Client: The target is a pseudomurein-binding protein from Methanobacteriales, possibly just one domain of it. The site is mostly helical, with a few loop residues, and my binder is a nanobody.

Target sequence: MESLTLEQYRKMVKKVLEFKRLNGDLPDYAVVDGCRIYKKEYIDMIERVNKFFLQMGRNPESVDILPLDDVPVVEKVLIH

Starting nanobody: QVQLVESGGGLVQAGGSLRLSCAASGFIFDYDVLAWFRRAPGKEREFVAYILEAVGIIEYTDSVKGRFTISRDHAKNTVSLQMNSLRPEDTAVYYCAKHRPLSGNGYIYWGQGTRVTVSA

Backbone model:
């Protein structure tokens, strides 16, 4: 799975936040529909979706799961 | 329902500092996105900074990185924007904003704004 739909993304965020509320720390990964999304990946996804929302006034339809090592900073610039 | 009230705006010379504050009347959760925006005369409102404390995310627009710092005060139920090394191009009305990512409608709650004027 290389991207999440908005619905899948919201499930991921809910699991992350519920884990933190119960355990006091962020989970090492979240599982959504059989896909394991590691901490660095879901933090990057959350960062991008919130920035998009604040700038566009709407959520994106899907969210890419990106490995941070190979993505230049310029490619993480605003989704318009 | 929450109300956001900004304060701390004013007139300052270039190179100076101001600290903006945003007080909330309702409860703010650590999973709420708290943000600052600004609108310069004749321009569209632009993103400045946000914090999502529950996940440890803080982001800034490029033009303010290294000069502005967003922070949260839990005891006072406020979010602040420390603005250092101010430039005339930072002149704007600054707005506090709140967004709850898990809400179904994606609504942004806005404050009324506080004016910042940076003179040359």
């Amino acid at each position: 799975m290389e991207s999440l739909t908005l619905e899948q993304y919201r499930k991921m965020v809910k699991k992350v936040l519920e884990f933190k509320r119960l355990n006091g720390d962020l989970p090492d990964y979240a599982v959504v529909d059989g896909c394991r999304i590691y901490k660095k990946e879901y933090i990057d996804m959350i960062e991008r979706v919130n920035k998009f929302f604040l700038q566009m006034g709407r959520n994106p339809e899907s969210v890419d799961i990106l490995p941070l090592d190979d993505v230049p900073v310029v490619e993480k610039v605003l989704i318009h | 329902q929450v109300q956001l009230v900004e304060s701390g705006g004013g007139l300052v010379q270039a190179g100076g500092s101001l600290r903006l504050s945003c007080a909330a009347s309702g409860f703010i959760f650590d999973y709420d996105v708290l943000a600052w925006f600004r609108r310069a005369p004749g321009k569209e409102r632009e993103f400045v900074a946000y914090i999502l404390e529950a996940v440890g995310i803080i982001e800034y627009t490029d033009s303010v990185k290294g000069r502005f710092t967003i922070s949260r005060d839990h005891a006072k139920n406020t979010v602040s924007l420390q603005m250092n090394s101010l430039r005339p191009e930072d002149t704007a009305v600054y707005y506090c904003a709140k967004h709850r990512p898990l809400s179904g409608n994606g609504y942004i709650y806005w404050g009324q704004g506080t004016r910042v004027t940076v003179s040359a």

Consultant: Numbering runs sequentially along each chain, without an antibody scheme. All structures and binding effects here are computed rather than measured, so they may be mistaken.

Client: What does A54Q do? The binder's A54, in CDR2, only grazes target L17, K20 and L26.

Consultant: Computed binding goes down. Q54 makes a backbone hydrogen bond to target K20, and binder S103 makes one to target R10, but these apparently fail to repay the cost of accommodating glutamine.

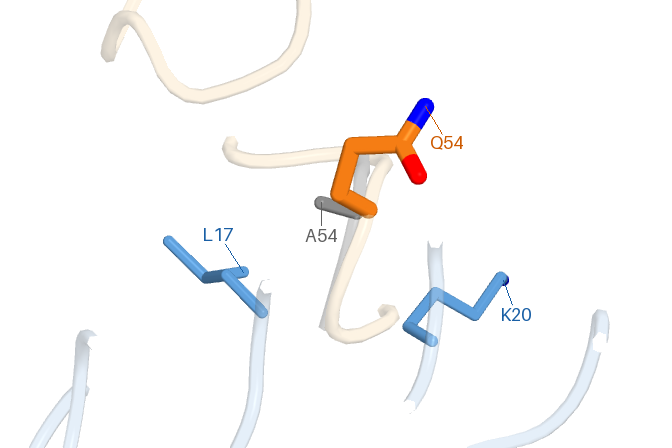
A54Q beside target L17 and K20, with the old side chain gray, the new one orange and target residues blue. Each close-up shows one of several predicted models, with close polar atoms joined by dashes; only those that persist from model to model count as bonds in the text.

Client: And G106E, in CDR3? The glycine has little contact with target F53.

Consultant: Computed binding goes up, making this the best design so far. E106 rests against target F53 and R58 and hydrogen-bonds to target N59, including its backbone. Binder F47 also reaches target Q55. Glutamate probably anchors a target loop that glycine cannot reach.

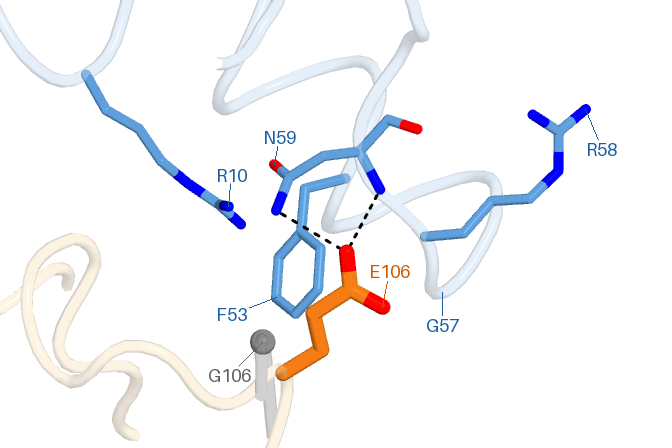
G106E with target R10, F53, R58 and N59.

Client: Keeping E106, what about A54S, where alanine skims target L17, K20 and L26?

Consultant: It sends computed binding down. Serine brushes the same residues just as lightly, so the contacts don't explain the loss.

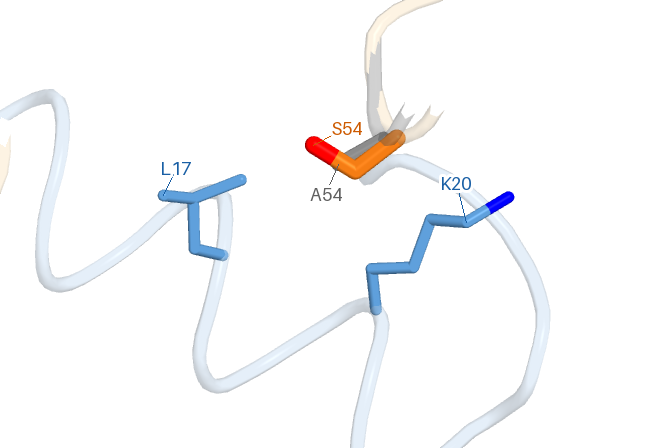
A54S near target L17 and K20.

Client: How does A54F/I57N fare? A54 makes little contact, while I57, also in CDR2, lies against target I43, I46 and E47.

Consultant: Computed binding goes down sharply. F54 reaches target V13, V16 and L17, but N57 retains only E47, and binder Y50 loses its hydrogen bond to that residue's backbone. Lost hydrophobic packing may outweigh the gains, though this candidate cannot separate the two changes.

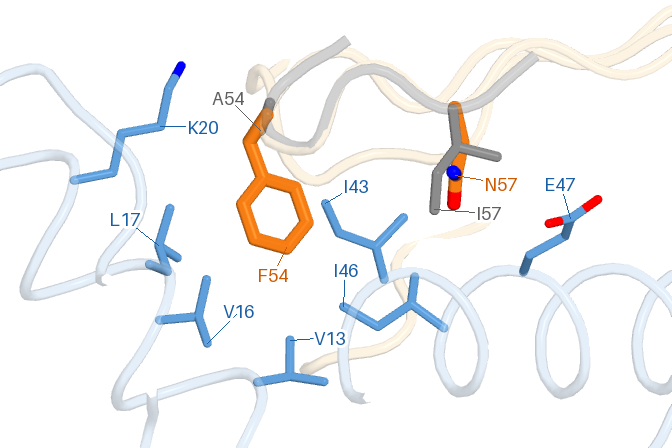
A54F/I57N with target V13, V16, L17, I43, I46 and E47.

Client: Consider Y31F/Y50R. In CDR1, Y31 touches target L17. In CDR2, Y50 meets target N50, K51 and L54 and hydrogen-bonds to the backbone of E47.

Consultant: Computed binding goes far down, and the modelled complex is too uncertain to read contacts from. Swapping an aromatic ring for a positive charge near target K51 could be responsible, but that is conjecture, and Y31F may contribute.

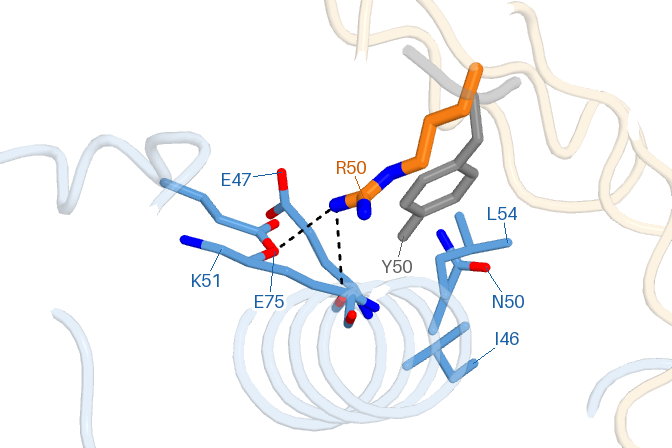
Y50R among target E47, N50, K51 and L54.

Client: What happens with V33I/I108M? V33 in CDR1 touches target L54, and I108 in CDR3 touches target F53.

Consultant: This pair takes computed binding up, and both join E106 in the best design so far. I33 contacts target N50 and L54, while M108 spans F53 and L54. Despite some packing lost elsewhere, the longer side chains probably cover this hydrophobic patch better. Neither can be credited alone.

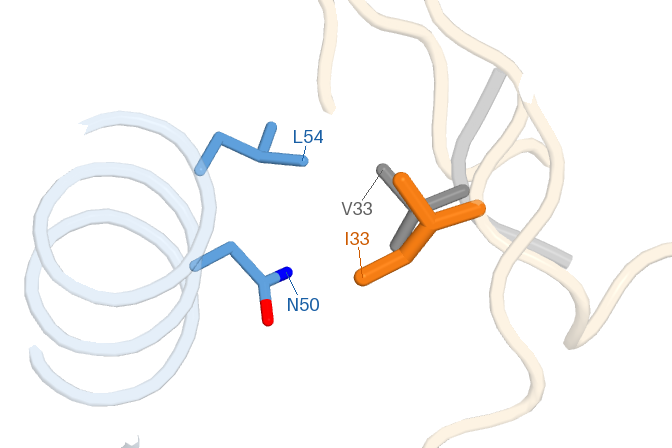
V33I beside target N50 and L54.

Client: How about Y31M/I57V? Y31 leans on target L17, and I57 on target I43, I46 and E47.

Consultant: Computed binding goes down a long way. M31 still meets L17, but V57 loses both target isoleucines. That makes the shorter valine a suspect, although the pair alone cannot settle it.

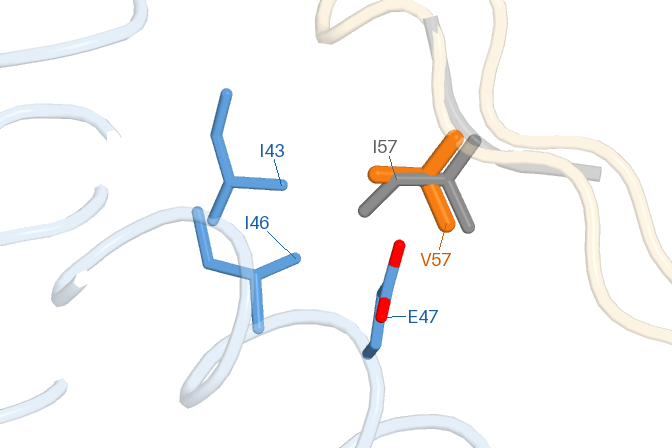
I57V with target I43, I46 and E47.

Client: What about H99F in CDR3? The histidine sits against target F53.

Consultant: Here computed binding goes down steeply. F99 touches target F53 and L54, but binder I33 loses L54. Binder E106 gains a salt bridge to target R10 while losing R58 and its bond to the N59 backbone. The larger ring seems to displace useful neighbours.

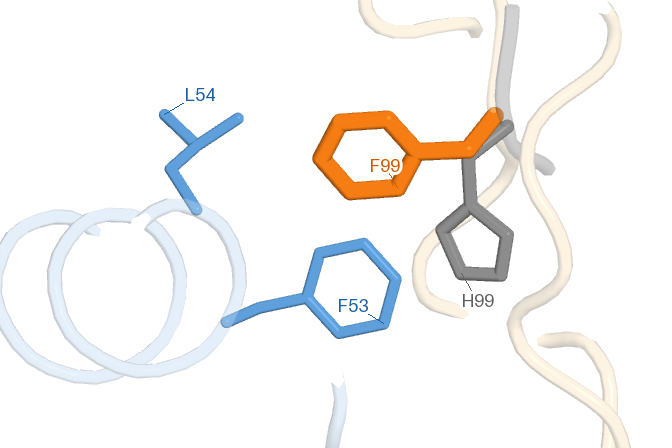
H99F beside target F53 and L54.

Client: And E106M? The glutamate contacts target F53 and R58 and hydrogen-bonds to N59.

Consultant: With methionine, computed binding goes down. Packing against F53 and R58 survives, but the hydrogen bonds vanish, suggesting that glutamate's polar tip matters beyond the space it fills.

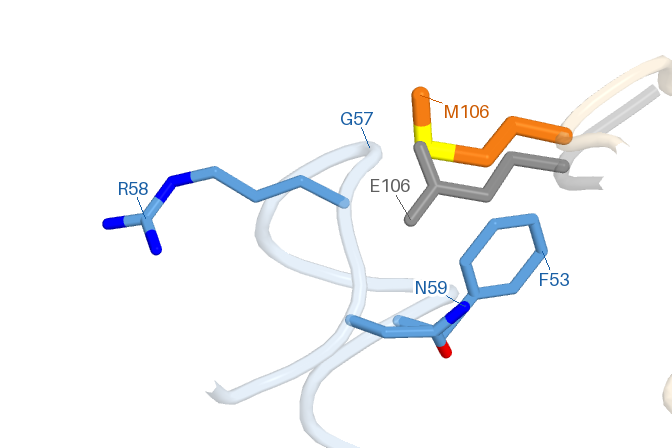
E106M with target F53, G57, R58 and N59.

Client: Suppose the candidate is H99F/E106D. H99 touches target F53, and E106 engages target F53, R58 and N59.

Consultant: Computed binding goes down heavily. D106 forms a salt bridge with target R10 and keeps F53 and one bond to N59, but loses R58 and the backbone bond. F99 reaches target L54 as binder I33 and M108 lose it. Since H99F is very costly alone, aspartate's share is unclear.

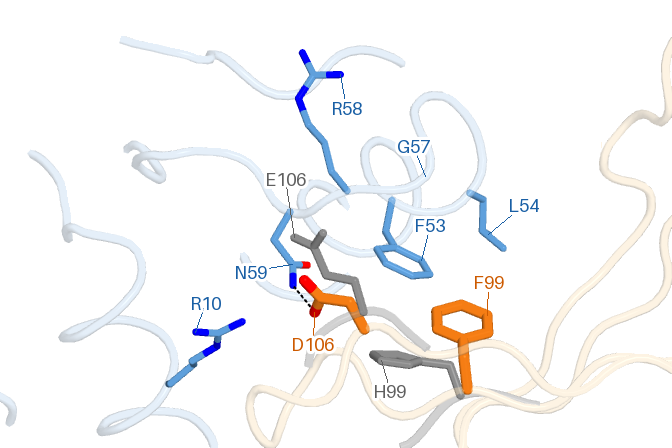
H99F/E106D with target R10, F53, L54, R58 and N59.

Client: What does I57V do alone, given isoleucine's contacts with target I43, I46 and E47?

Consultant: It brings computed binding far down. V57 keeps only E47, so one extra carbon appears to be what reaches the target's hydrophobic pair. This change could by itself account for the Y31M/I57V result.

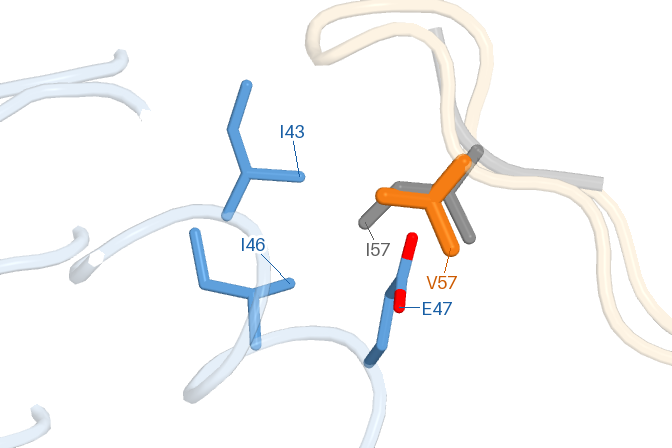
I57V beside target I43, I46 and E47.

Client: How does I33N/E106Q compare? I33 rests on target N50 and L54, and E106 on target F53 and R58, with hydrogen bonds to N59.

Consultant: Computed binding goes down by a wide margin. N33 hydrogen-bonds to target N50 but gives up L54. Q106 touches target F53 and N59, without the hydrogen bonds or the R58 contact. Either loss, hydrophobic or polar, could be to blame.

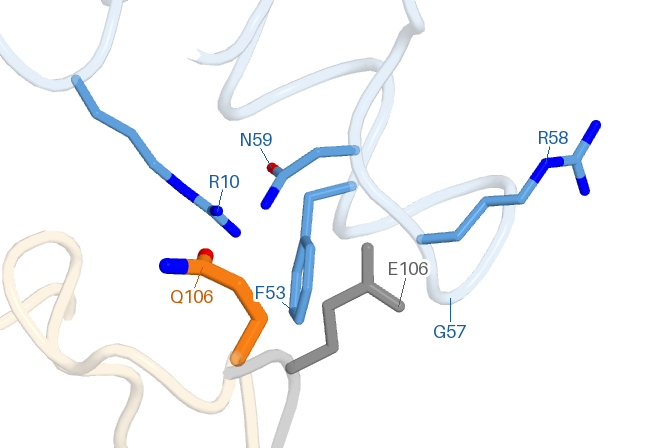
E106Q with target R10, F53, R58 and N59.

Client: And L52M in CDR2? The leucine scarcely reaches target I46 and N50.

Consultant: Computed binding goes up, so M52 enters the best design so far. It settles against target I46, perhaps because an unbranched, flexible chain extends where leucine cannot. Binder L102 also shifts from target L17 to R10 and V13, and E106 adds packing against target N59.

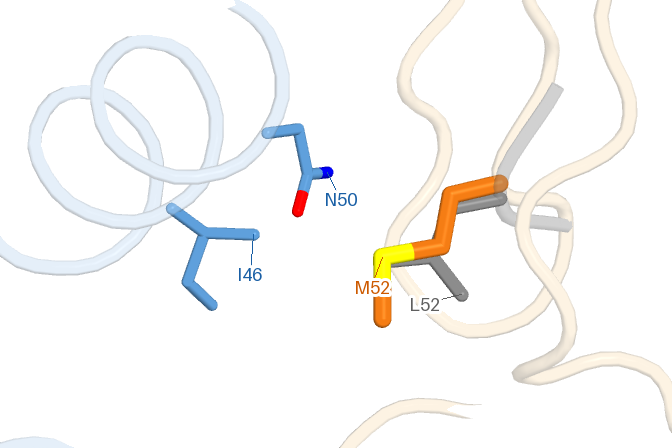
L52M near target I46 and N50.

Client: What comes of Y31H/L102V? Y31 touches target L17, and L102 in CDR3 lies along target R10, V13 and K14.

Consultant: Computed binding holds about level, and the pair is not kept. H31 retains L17, while V102 only skims target V13, K14 and L17. Leucine's contacts may matter little, or the changes may offset each other.

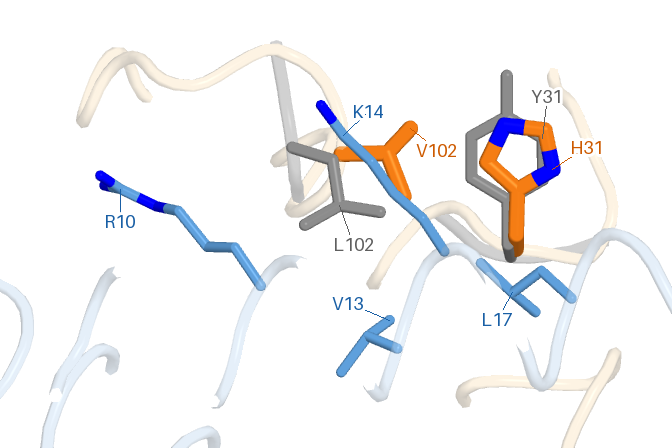
Y31H/L102V with target R10, V13, K14 and L17.

Client: What about I33F/A54Q? I33 contacts target N50 and L54, and A54 is at the fringe of target L17, K20 and L26.

Consultant: That moves computed binding down. Both positions keep their neighbours, and binder Y31 and Y50 gain hydrogen bonds to target R21 and N50, but E106 loses target F53. A54Q is unfavorable alone in the starting design, so F33 need not be the cause.

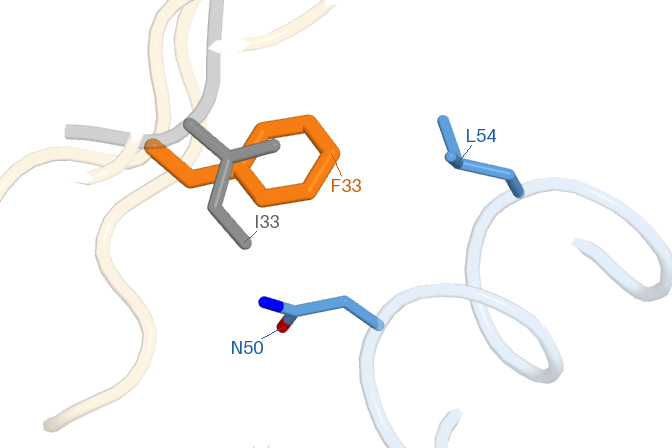
I33F beside target N50 and L54.

Client: And E59N? The binder's E59, in CDR2, sits near target E47, another negative charge.

Consultant: Computed binding is essentially unchanged, so E59 stays. The asparagine hardly meets E47, and removing the like charge brings no clear benefit, suggesting that any repulsion is mild.

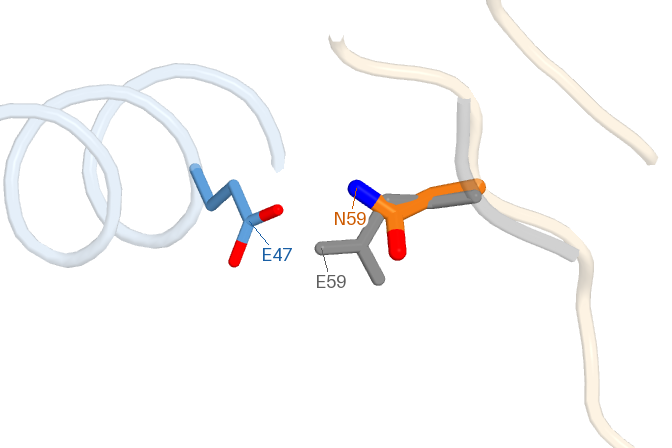
E59N near target E47.

Client: Which design comes out best overall?

Consultant: The one carrying V33I/L52M/G106E/I108M. Its computed binding goes far up from the start, and its interface is predicted with confidence.

Final nanobody: QVQLVESGGGLVQAGGSLRLSCAASGFIFDYDILAWFRRAPGKEREFVAYIMEAVGIIEYTDSVKGRFTISRDHAKNTVSLQMNSLRPEDTAVYYCAKHRPLSGNEYMYWGQGTRVTVSA

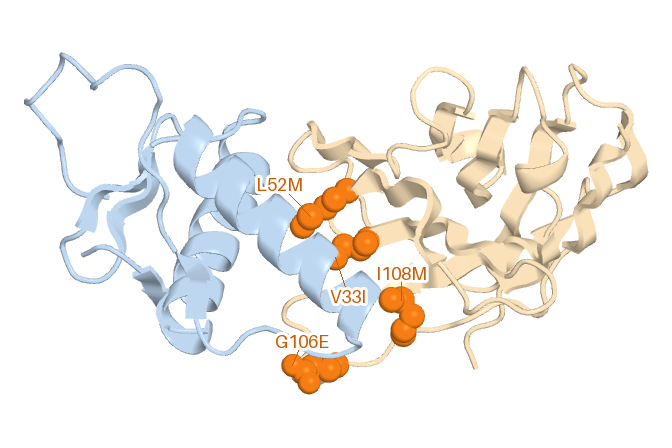
The whole final complex, with the target pale blue, the binder pale orange and the side chains changed from the start as orange spheres.

Client: So what does this target want from a binder?

Consultant: The predictions favor hydrophobic cover over two helical patches. Target F53 and L54 are surrounded by binder I33, Y50, H99 and M108, helped by framework F37 and F47. Target I43 and I46 take binder I57, with M52 and V55 also on I46. Reach seems important there, since isoleucine beats valine at binder position 57 and methionine beats leucine at 52.

They also favor a polar anchor: glutamate at binder position 106, long enough to lie against target R58 and able to hydrogen-bond to the backbone of target N59.

On the binder, they argue against shortening I57, replacing H99 with phenylalanine, removing the polar tip of E106, or putting serine or glutamine at 54. Y50R and I33N look risky too, though each appears only in a pair. A new contact seems most useful when it leaves the two patches and the anchor engaged.